# A helical minibinder for a Myxococcales DUF4810 protein

The target, a DUF4810 domain-containing protein from a Myxococcales bacterium: MKLDPRSGSLGSSCRLALAVALALTLGCAGLSDDLRHARRSYAAAAYEDALTWLVAVEGDIPAATPAQQATWHYLRGMTEYRLGHRGEARHYLALAHVIGGERGVGLQPEWRRTLAITLAELSSELPGSTEP

The starting design, a 72-residue minibinder: SLMEVLVAAADTPEAGSEIMRAVLRPRAALQDLQEELEALGLGPDSPAYQEAQEGKDYLQQIIDRLQEKARQ

Predicted complex (target, then binder):
């Protein structure tokens, strides 16, 4: 594959690669696709990338389906947890638990187990944090 | 430059979020391309992979600038 028939300019190569990438994304893009990218980033341990996606779509979440809301809160909470933001993690994971309900709507079985373990860990801490 | 235009356009939280999604999606597409190249045996030493990486690096600079602006 040749993306750039450059005559010595790095900028031309970058613009052609960007043009190809933009053409590949011209299909319908939406919350489901953006959440999929956040999920993939989290699974790859790219937690700052995952957070970037999750913040970027946050405004759409109040109107999303319960399954999408639970997914978003879970991924947001776990991402914050991995980044060391324990108060934020507890907040979002608690909401994921409430939104998912008894059936775990929007939460894969493995996520439901991880959610329970992580919330138990975070809930065992003293109120008000003992950070240095 | 494209970076300067996009960062300047992110004047409100809503605009910033939409511009961020518009930058994140092509970066994801370039990541998908790199994964396909690897499946074909074309790793980081190949020119096509490196060109995709240069595109991702440029998009990452825009992402960093958008995040910096959001903190102001």
């Amino acid at each position: 594959m040749k993306l750039d028939p450059r005559s010595g300019s790095l900028g031309s190569s970058c613009r052609l690669a960007l043009a190809v990438a933009l053409a590949l994304t011209l299909g319908c893009a939406g919350l489901s696709d953006d959440l999929r990218h956040a999920r993939r980033s989290y699974a790859a341990a790219a937690y700052e990338d995952a957070l970037t996606w999750l913040v970027a779509v946050e405004g759409d979440i109040p109107a999303a389906t319960p399954a999408q809301q639970a997914t978003w809160h879970y991924l947001r909470g776990m991402t914050e947890y991995r980044l060391g933001h324990r108060g934020e993690a507890r907040h979002y994971l608690a909401l994921a638990h409430v939104i998912g309900g008894e059936r775990g709507v929007g939460l894969q079985p493995e996520w439901r187990r991880t959610l329970a373990i992580t919330l138990a860990e975070l809930s065992s801490e003293l109120p008000g944090s003992t950070e240095p | 430059s494209l970076m300067e235009v996009l960062v300047a356009a992110a004047d409100t939280p809503e605009a910033g979020s939409e511009i961020m999604r518009a930058v994140l999606r092509p970066r994801a597409a370039l990541q998908d391309l790199q994964e396909e190249l690897e499946a074909l045996g074309l790793g980081p030493d190949s020119p096509a992979y490196q060109e995709a990486q240069e595109g991702k690096d440029y998009l990452q600079q825009i992402i960093d600038r958008l995040q910096e602006k959001a903190r102001q």

The site is mostly helical. Target residues T52, W53, A56 and V57 form a largely nonpolar patch, accompanied by H37 and the acidic D34, D49 and D60. A target stretch rich in leucine and alanine, from L16 to L24, offers further nonpolar surface.

The starting binder meets this site mainly through helix 2. Its M20 and L24 cover the patch, while R21, R25 and R27 pair with the acids. Below, edits and unlabelled residues belong to the binder, and each mutant is made from and compared with the incumbent, the best design so far. All structures and effects on binding are computed predictions, not measurements.

## 1. P26A

P26A is computed to be favorable, and the mutant becomes the incumbent. The proline, in helix 2, rests against target L22, whereas alanine meets both target A21 and L22. Nearby, R25 gains a hydrogen bond to the backbone of target T25, and A28 loses its packing with target H37. Proline cannot donate a backbone hydrogen bond, so alanine may help by making this helix more regular.

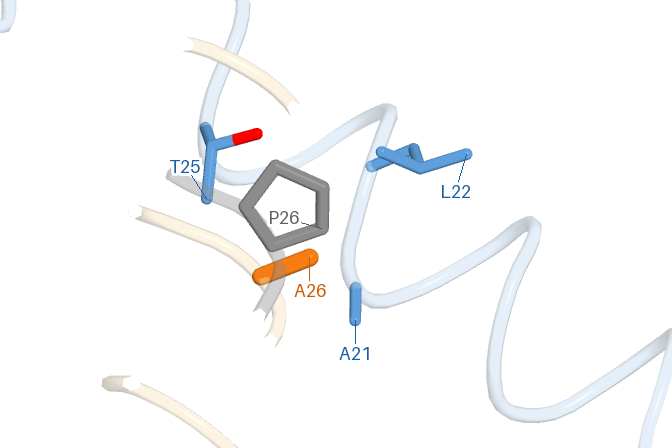
P26A beside target A21, L22 and T25, with the old side chain gray, the new one orange and target residues blue. Here and below, any dashes link polar atoms that lie close in one sampled model; the text counts only contacts that most of the models share.

## 2. L24I, E51P and Q67V

Together, L24I, E51P and Q67V are computed to be strongly unfavorable. In the incumbent, L24 lies against target T52 and W53, E51 grazes target S13 and C14, and Q67 hydrogen-bonds to target T52. The mutant cannot be placed reliably on the target. Altered branching at 24, a proline in helix 3 and removal of the glutamine amide could each contribute.

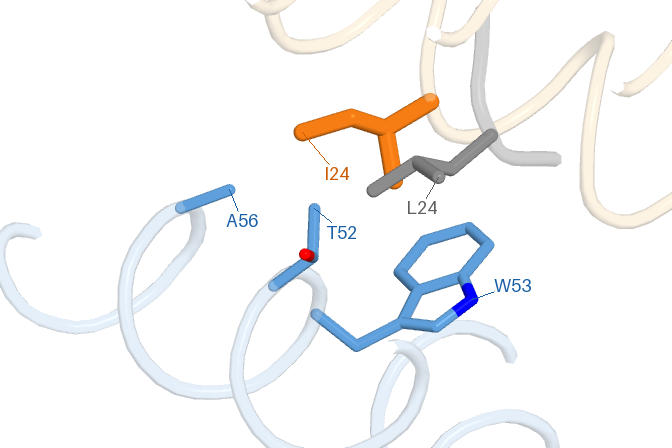
L24I with target T52, W53 and A56.

## 3. S17A

S17A is computed to be neutral and is not retained. Either side chain at this helix 2 position only brushes target A56, which suggests that the hydroxyl adds little. A28 regains its packing with target H37, without net benefit.

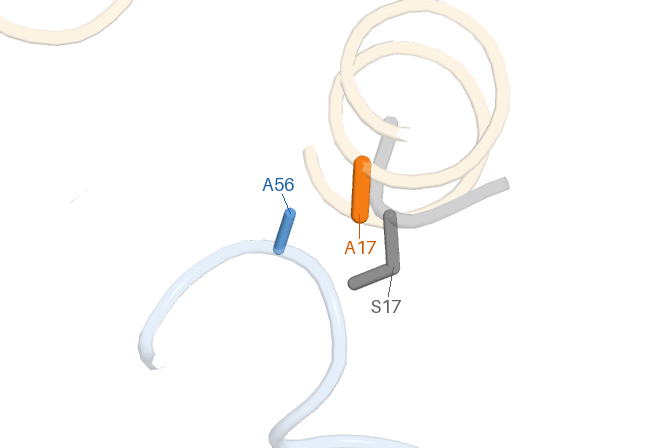
S17A beside target A56.

## 4. A28V

The edit A28V is computed to be favorable and joins P26A in the incumbent. Alanine, on helix 2, only just reaches target H37 and W53, while valine settles against the histidine. Its extra methyl groups plausibly fill space that alanine leaves open.

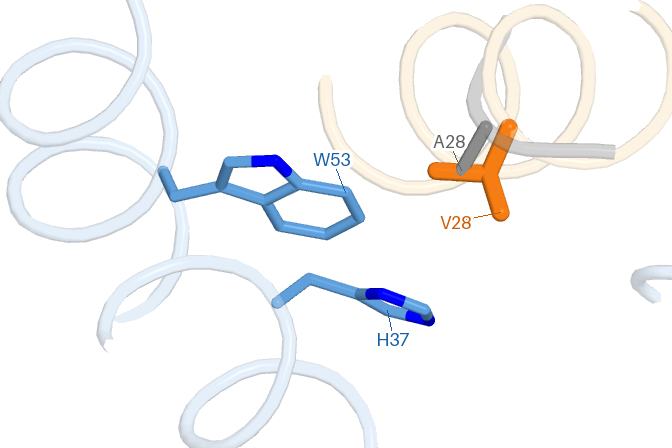
A28V with target H37 and W53.

## 5. L30M

With L30M the computed result is essentially unchanged, so the incumbent stands. Leucine at this helix 2 position has no lasting partner on the target, and methionine merely skims target A17, apparently too lightly to matter.

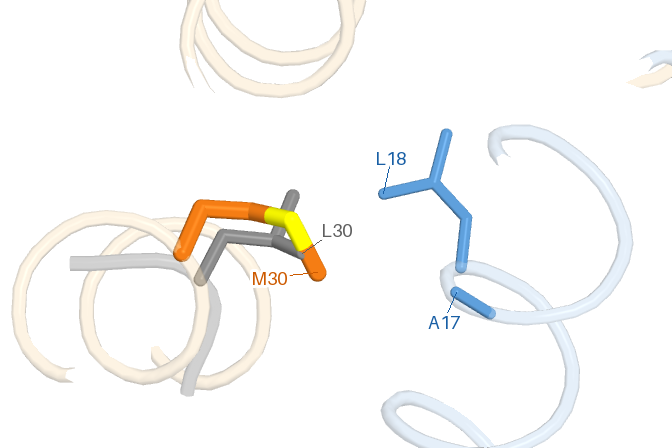
L30M near target A17 and L18.

## 6. L2S, E51Y and E54Y

The mutant carrying L2S, E51Y and E54Y is computed to be unfavorable. On helix 3, E51 had lain against target S13 and E54 had grazed target C14. Neither tyrosine keeps a contact, and the binder moves on the target. Position 2, in helix 1, has no persistent contact before or after. The cost cannot be assigned to one edit.

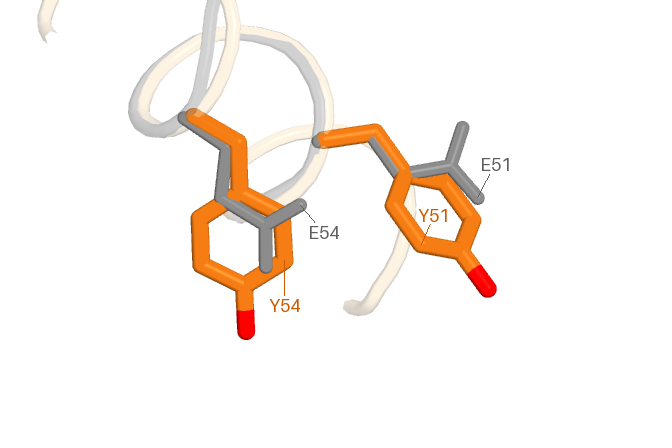
E51Y and E54Y, with the old binder laid onto the new pose and no target residue close enough to draw.

## 7. M20A, A26F and R27Q

Combining M20A, A26F and R27Q is computed to be highly unfavorable. No dependable binding arrangement emerges. All three lie in helix 2, where M20 had covered target T52 and A56, A26 had lightly touched target A21, and R27 had formed a salt bridge with target D49. Lost nonpolar surface, a bulky new ring and lost charge are all possible causes.

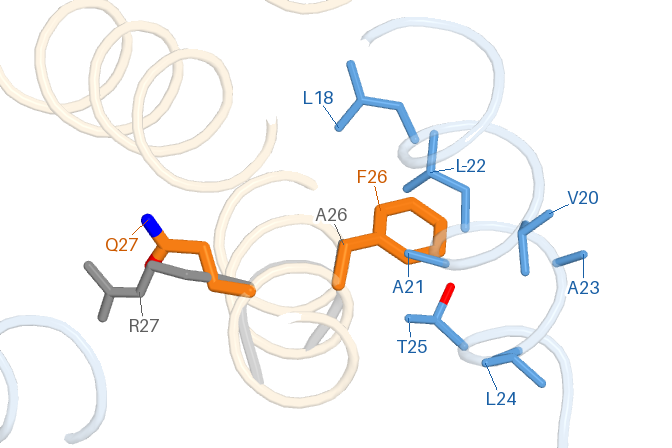
A26F and R27Q, laid onto the earlier design's pose, with target L18 and V20 through T25.

## 8. R21Y

On its own, R21Y is computed to be strongly unfavorable. This helix 2 arginine forms salt bridges with target D34 and D60 while lying across target A56 and V57. With tyrosine, the binder's placement becomes uncertain. Arginine probably suits the spot because it combines a flexible hydrocarbon stem with a positive tip, which a rigid, neutral ring cannot reproduce.

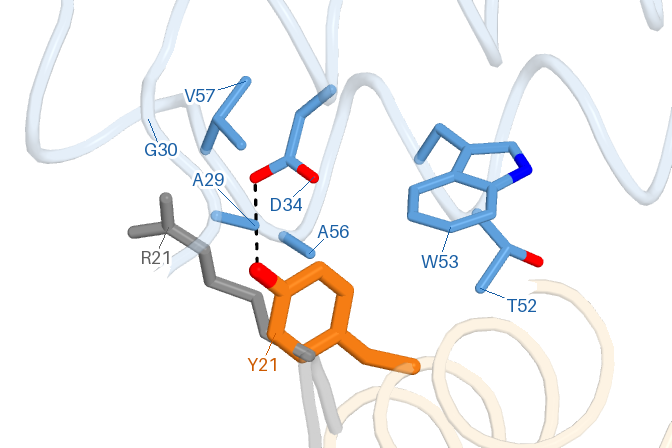
R21Y among target residues including D34, W53, A56 and V57.

## 9. R27S

R27S is computed to be unfavorable by a wide margin. Arginine reaches from helix 2 to pair with target D49, whereas the short, uncharged serine finds no regular partner. Loss of that salt bridge is the likely cause.

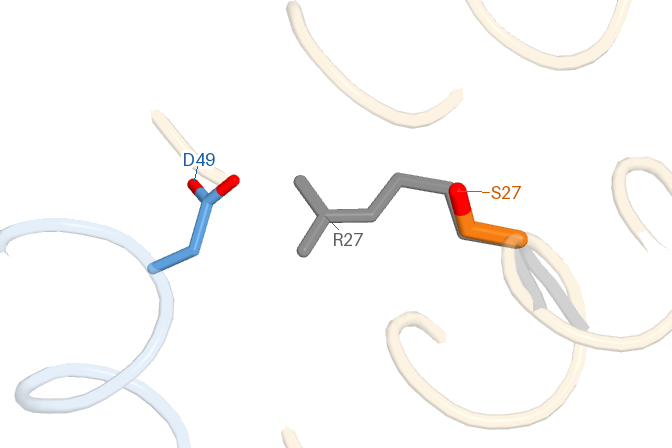
R27S with target D49.

## 10. A22R, R25Y and A26I

As a set, A22R, R25Y and A26I are computed to be strongly unfavorable. R25 had rested against target T25 and W53 and formed a salt bridge with target D34. Tyrosine contacts target A29, D34, H37 and W53, hydrogen-bonding to both the side chain and backbone of that aspartate.

Elsewhere on helix 2, position 22 stays marginal, I26 loses the alanine's light touch on target A21, and R21 comes away from target A56. E18 no longer sits near the like-charged target D60. The new hydrogen bonds may be a poor exchange for a charge pair, although R25Y is not isolated here.

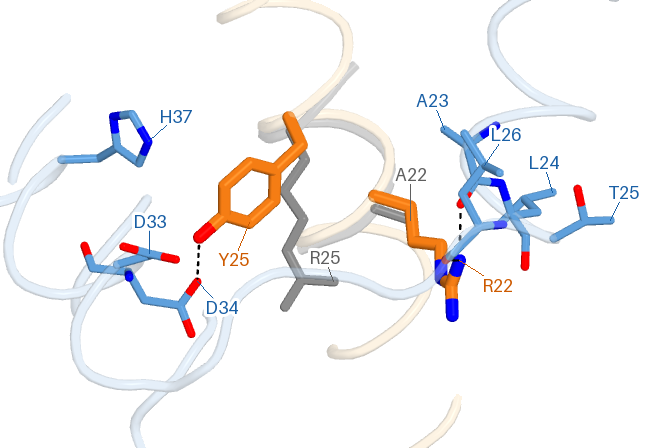
R25Y and A22R with target residues including T25, L26, D34 and H37.

## 11. R27G

The R27G mutant is computed to be highly unfavorable. Glycine gives up the salt bridge to target D49 and puts nothing in its place. It may also loosen helix 2, but the similar result with serine points to the missing charge pair.

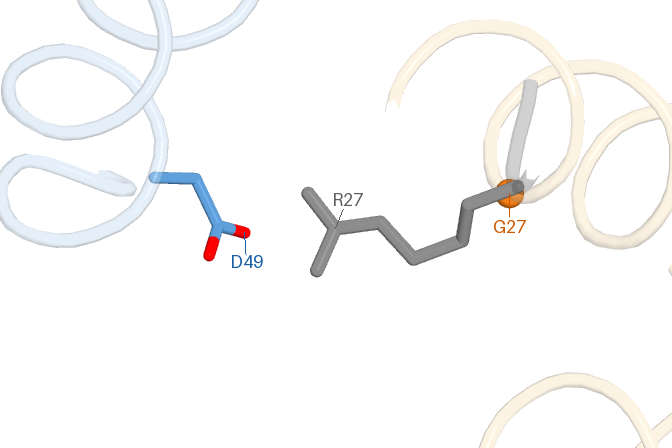
R27G with target D49.

## 12. L59Y

L59Y is computed to be strongly unfavorable. Leucine, on helix 3, nestles against target L18, while tyrosine makes only glancing contact with target L18 and L22. A larger, flat side chain with a polar tip seems to fit this aliphatic surface poorly.

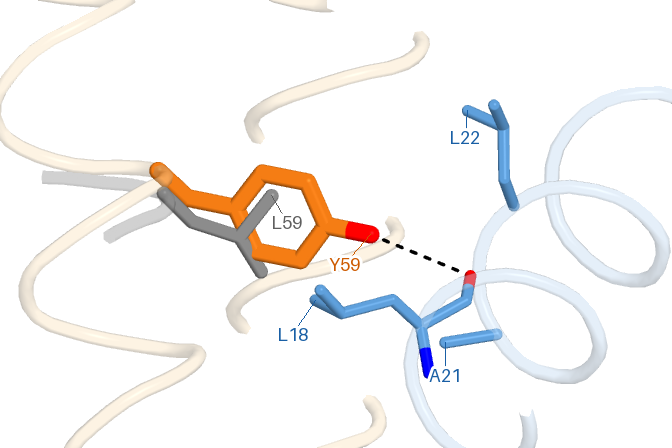
L59Y beside target L18, A21 and L22.

## 13. A22L, R25Y and L59I

The combination of A22L, R25Y and L59I is computed to be very unfavorable. Tyrosine again replaces the salt bridge to target D34 with hydrogen bonds, and lies against target A29, H37 and W53. Position 22 loses its faint contacts with target L22 and T25, and position 59 loses target L18. The binder also repositions, and R21 parts from target D60. Weaker charge pairing and poorer packing may both contribute.

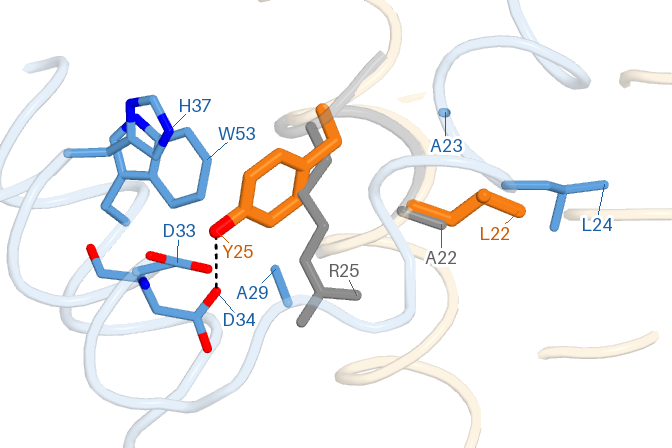
R25Y and A22L with target residues including A29, D34, H37 and W53.

## 14. R27Q, E51Y and L59A

Made together, R27Q, E51Y and L59A are computed to be strongly unfavorable. Y51 preserves the contact with target S13, but Q27 loses target D49 and A59 scarcely reaches target L18. M20 also leaves target T52, while S17 gains a hydrogen bond to the backbone of target A56. The earlier edits at 27 suggest that the lost salt bridge could explain much of the cost.

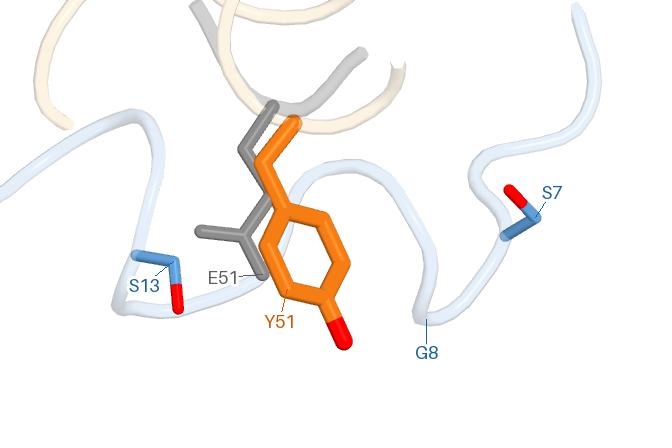
E51Y near target S7, G8 and S13.

## 15. L24E

The single edit L24E is computed to be highly unfavorable. Leucine had fitted against target T52 and W53, and the mutant has no reliable placement. Glutamate would bring a charge onto a largely nonpolar patch near the acidic target D49, so both desolvation and repulsion are plausible penalties.

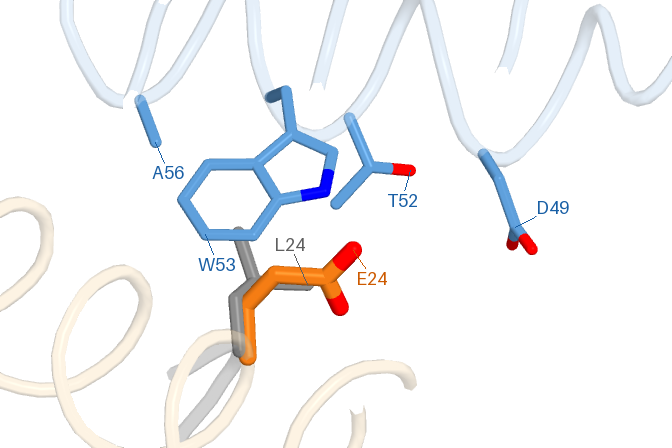
L24E, laid onto the earlier design's pose, with target D49, T52, W53 and A56.

## 16. L30M, L42Q and E51S

Together, L30M, L42Q and E51S are computed to be favorable, and all three enter the incumbent. Position 30 in helix 2 and position 42 in a loop have no persistent target contact before or after, and S51 gives up the glutamate's contact with target S13. The contacts do not explain the gain. L30M alone was neutral, and no single edit can be credited.

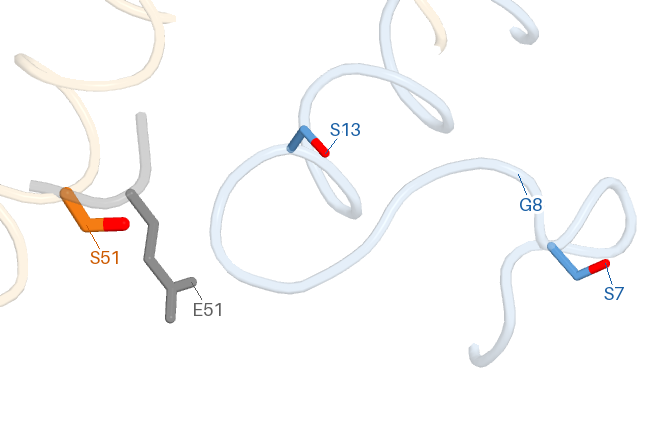
E51S near target S7, G8 and S13.

## 17. R27Q

R27Q by itself is computed to be strongly unfavorable. The salt bridge to target D49 disappears and the binder settles differently. A new hydrogen bond from S17 to the backbone of target A56 does not compensate. Glutamine is polar and comfortable in a helix, so arginine's charge and reach appear to be what matters.

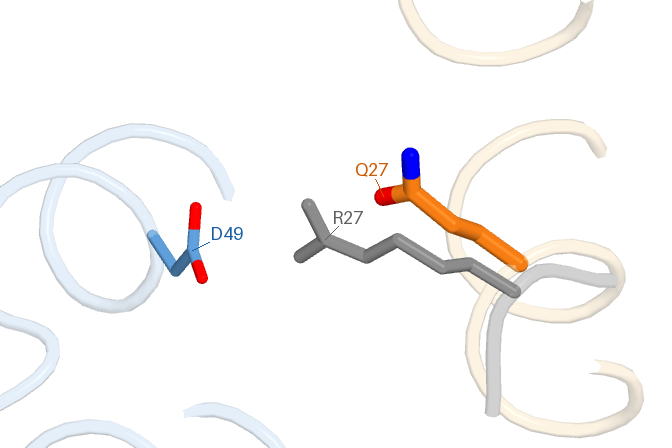
R27Q with target D49.

## The final design

The best design overall is mutant 16: SLMEVLVAAADTPEAGSEIMRAVLRARVAMQDLQEELEALGQGPDSPAYQSAQEGKDYLQQIIDRLQEKARQ

It carries P26A, A28V, L30M, L42Q and E51S. It is computed to be far more favorable than the start, and its interface is predicted with confidence.

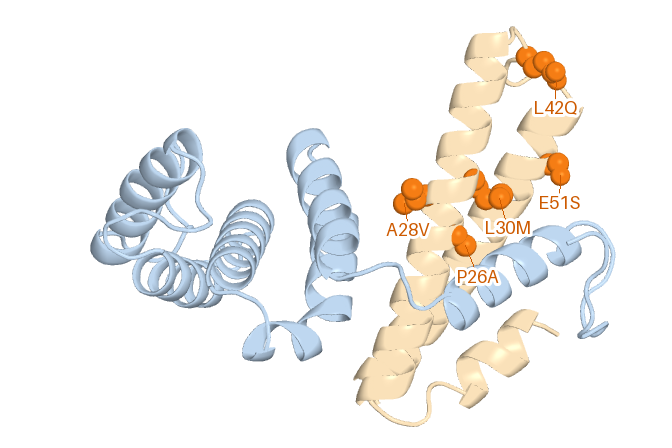
The final complex, with the target pale blue, the binder pale orange and side chains that differ from the start as orange spheres.

## What this target wants from a binder

The predictions favor a helix that presents arginines around a nonpolar center. R21 pairs with target D34 and D60, and R27 with target D49; single edits support both. R25 also pairs with target D34, although its replacement is tested only alongside other edits. At the center, L24 meets target T52 and W53, and M20, never edited alone, meets target T52 and A56.

Around this core, the predictions prefer alanine to proline at 26, valine to alanine at 28 against target H37, and leucine at 59. That leucine contacts target L18 in earlier incumbents and, along with L2 and Y58, target L16 in the final design. Q67 retains its hydrogen bond to target T52.

The changes to avoid for predicted binding are neutral replacements for the interface arginines, an acid at 24 and a bulky polar ring at 59. In these mutants, added hydrogen bonds never rescue a design that has lost one of the arginine salt bridges.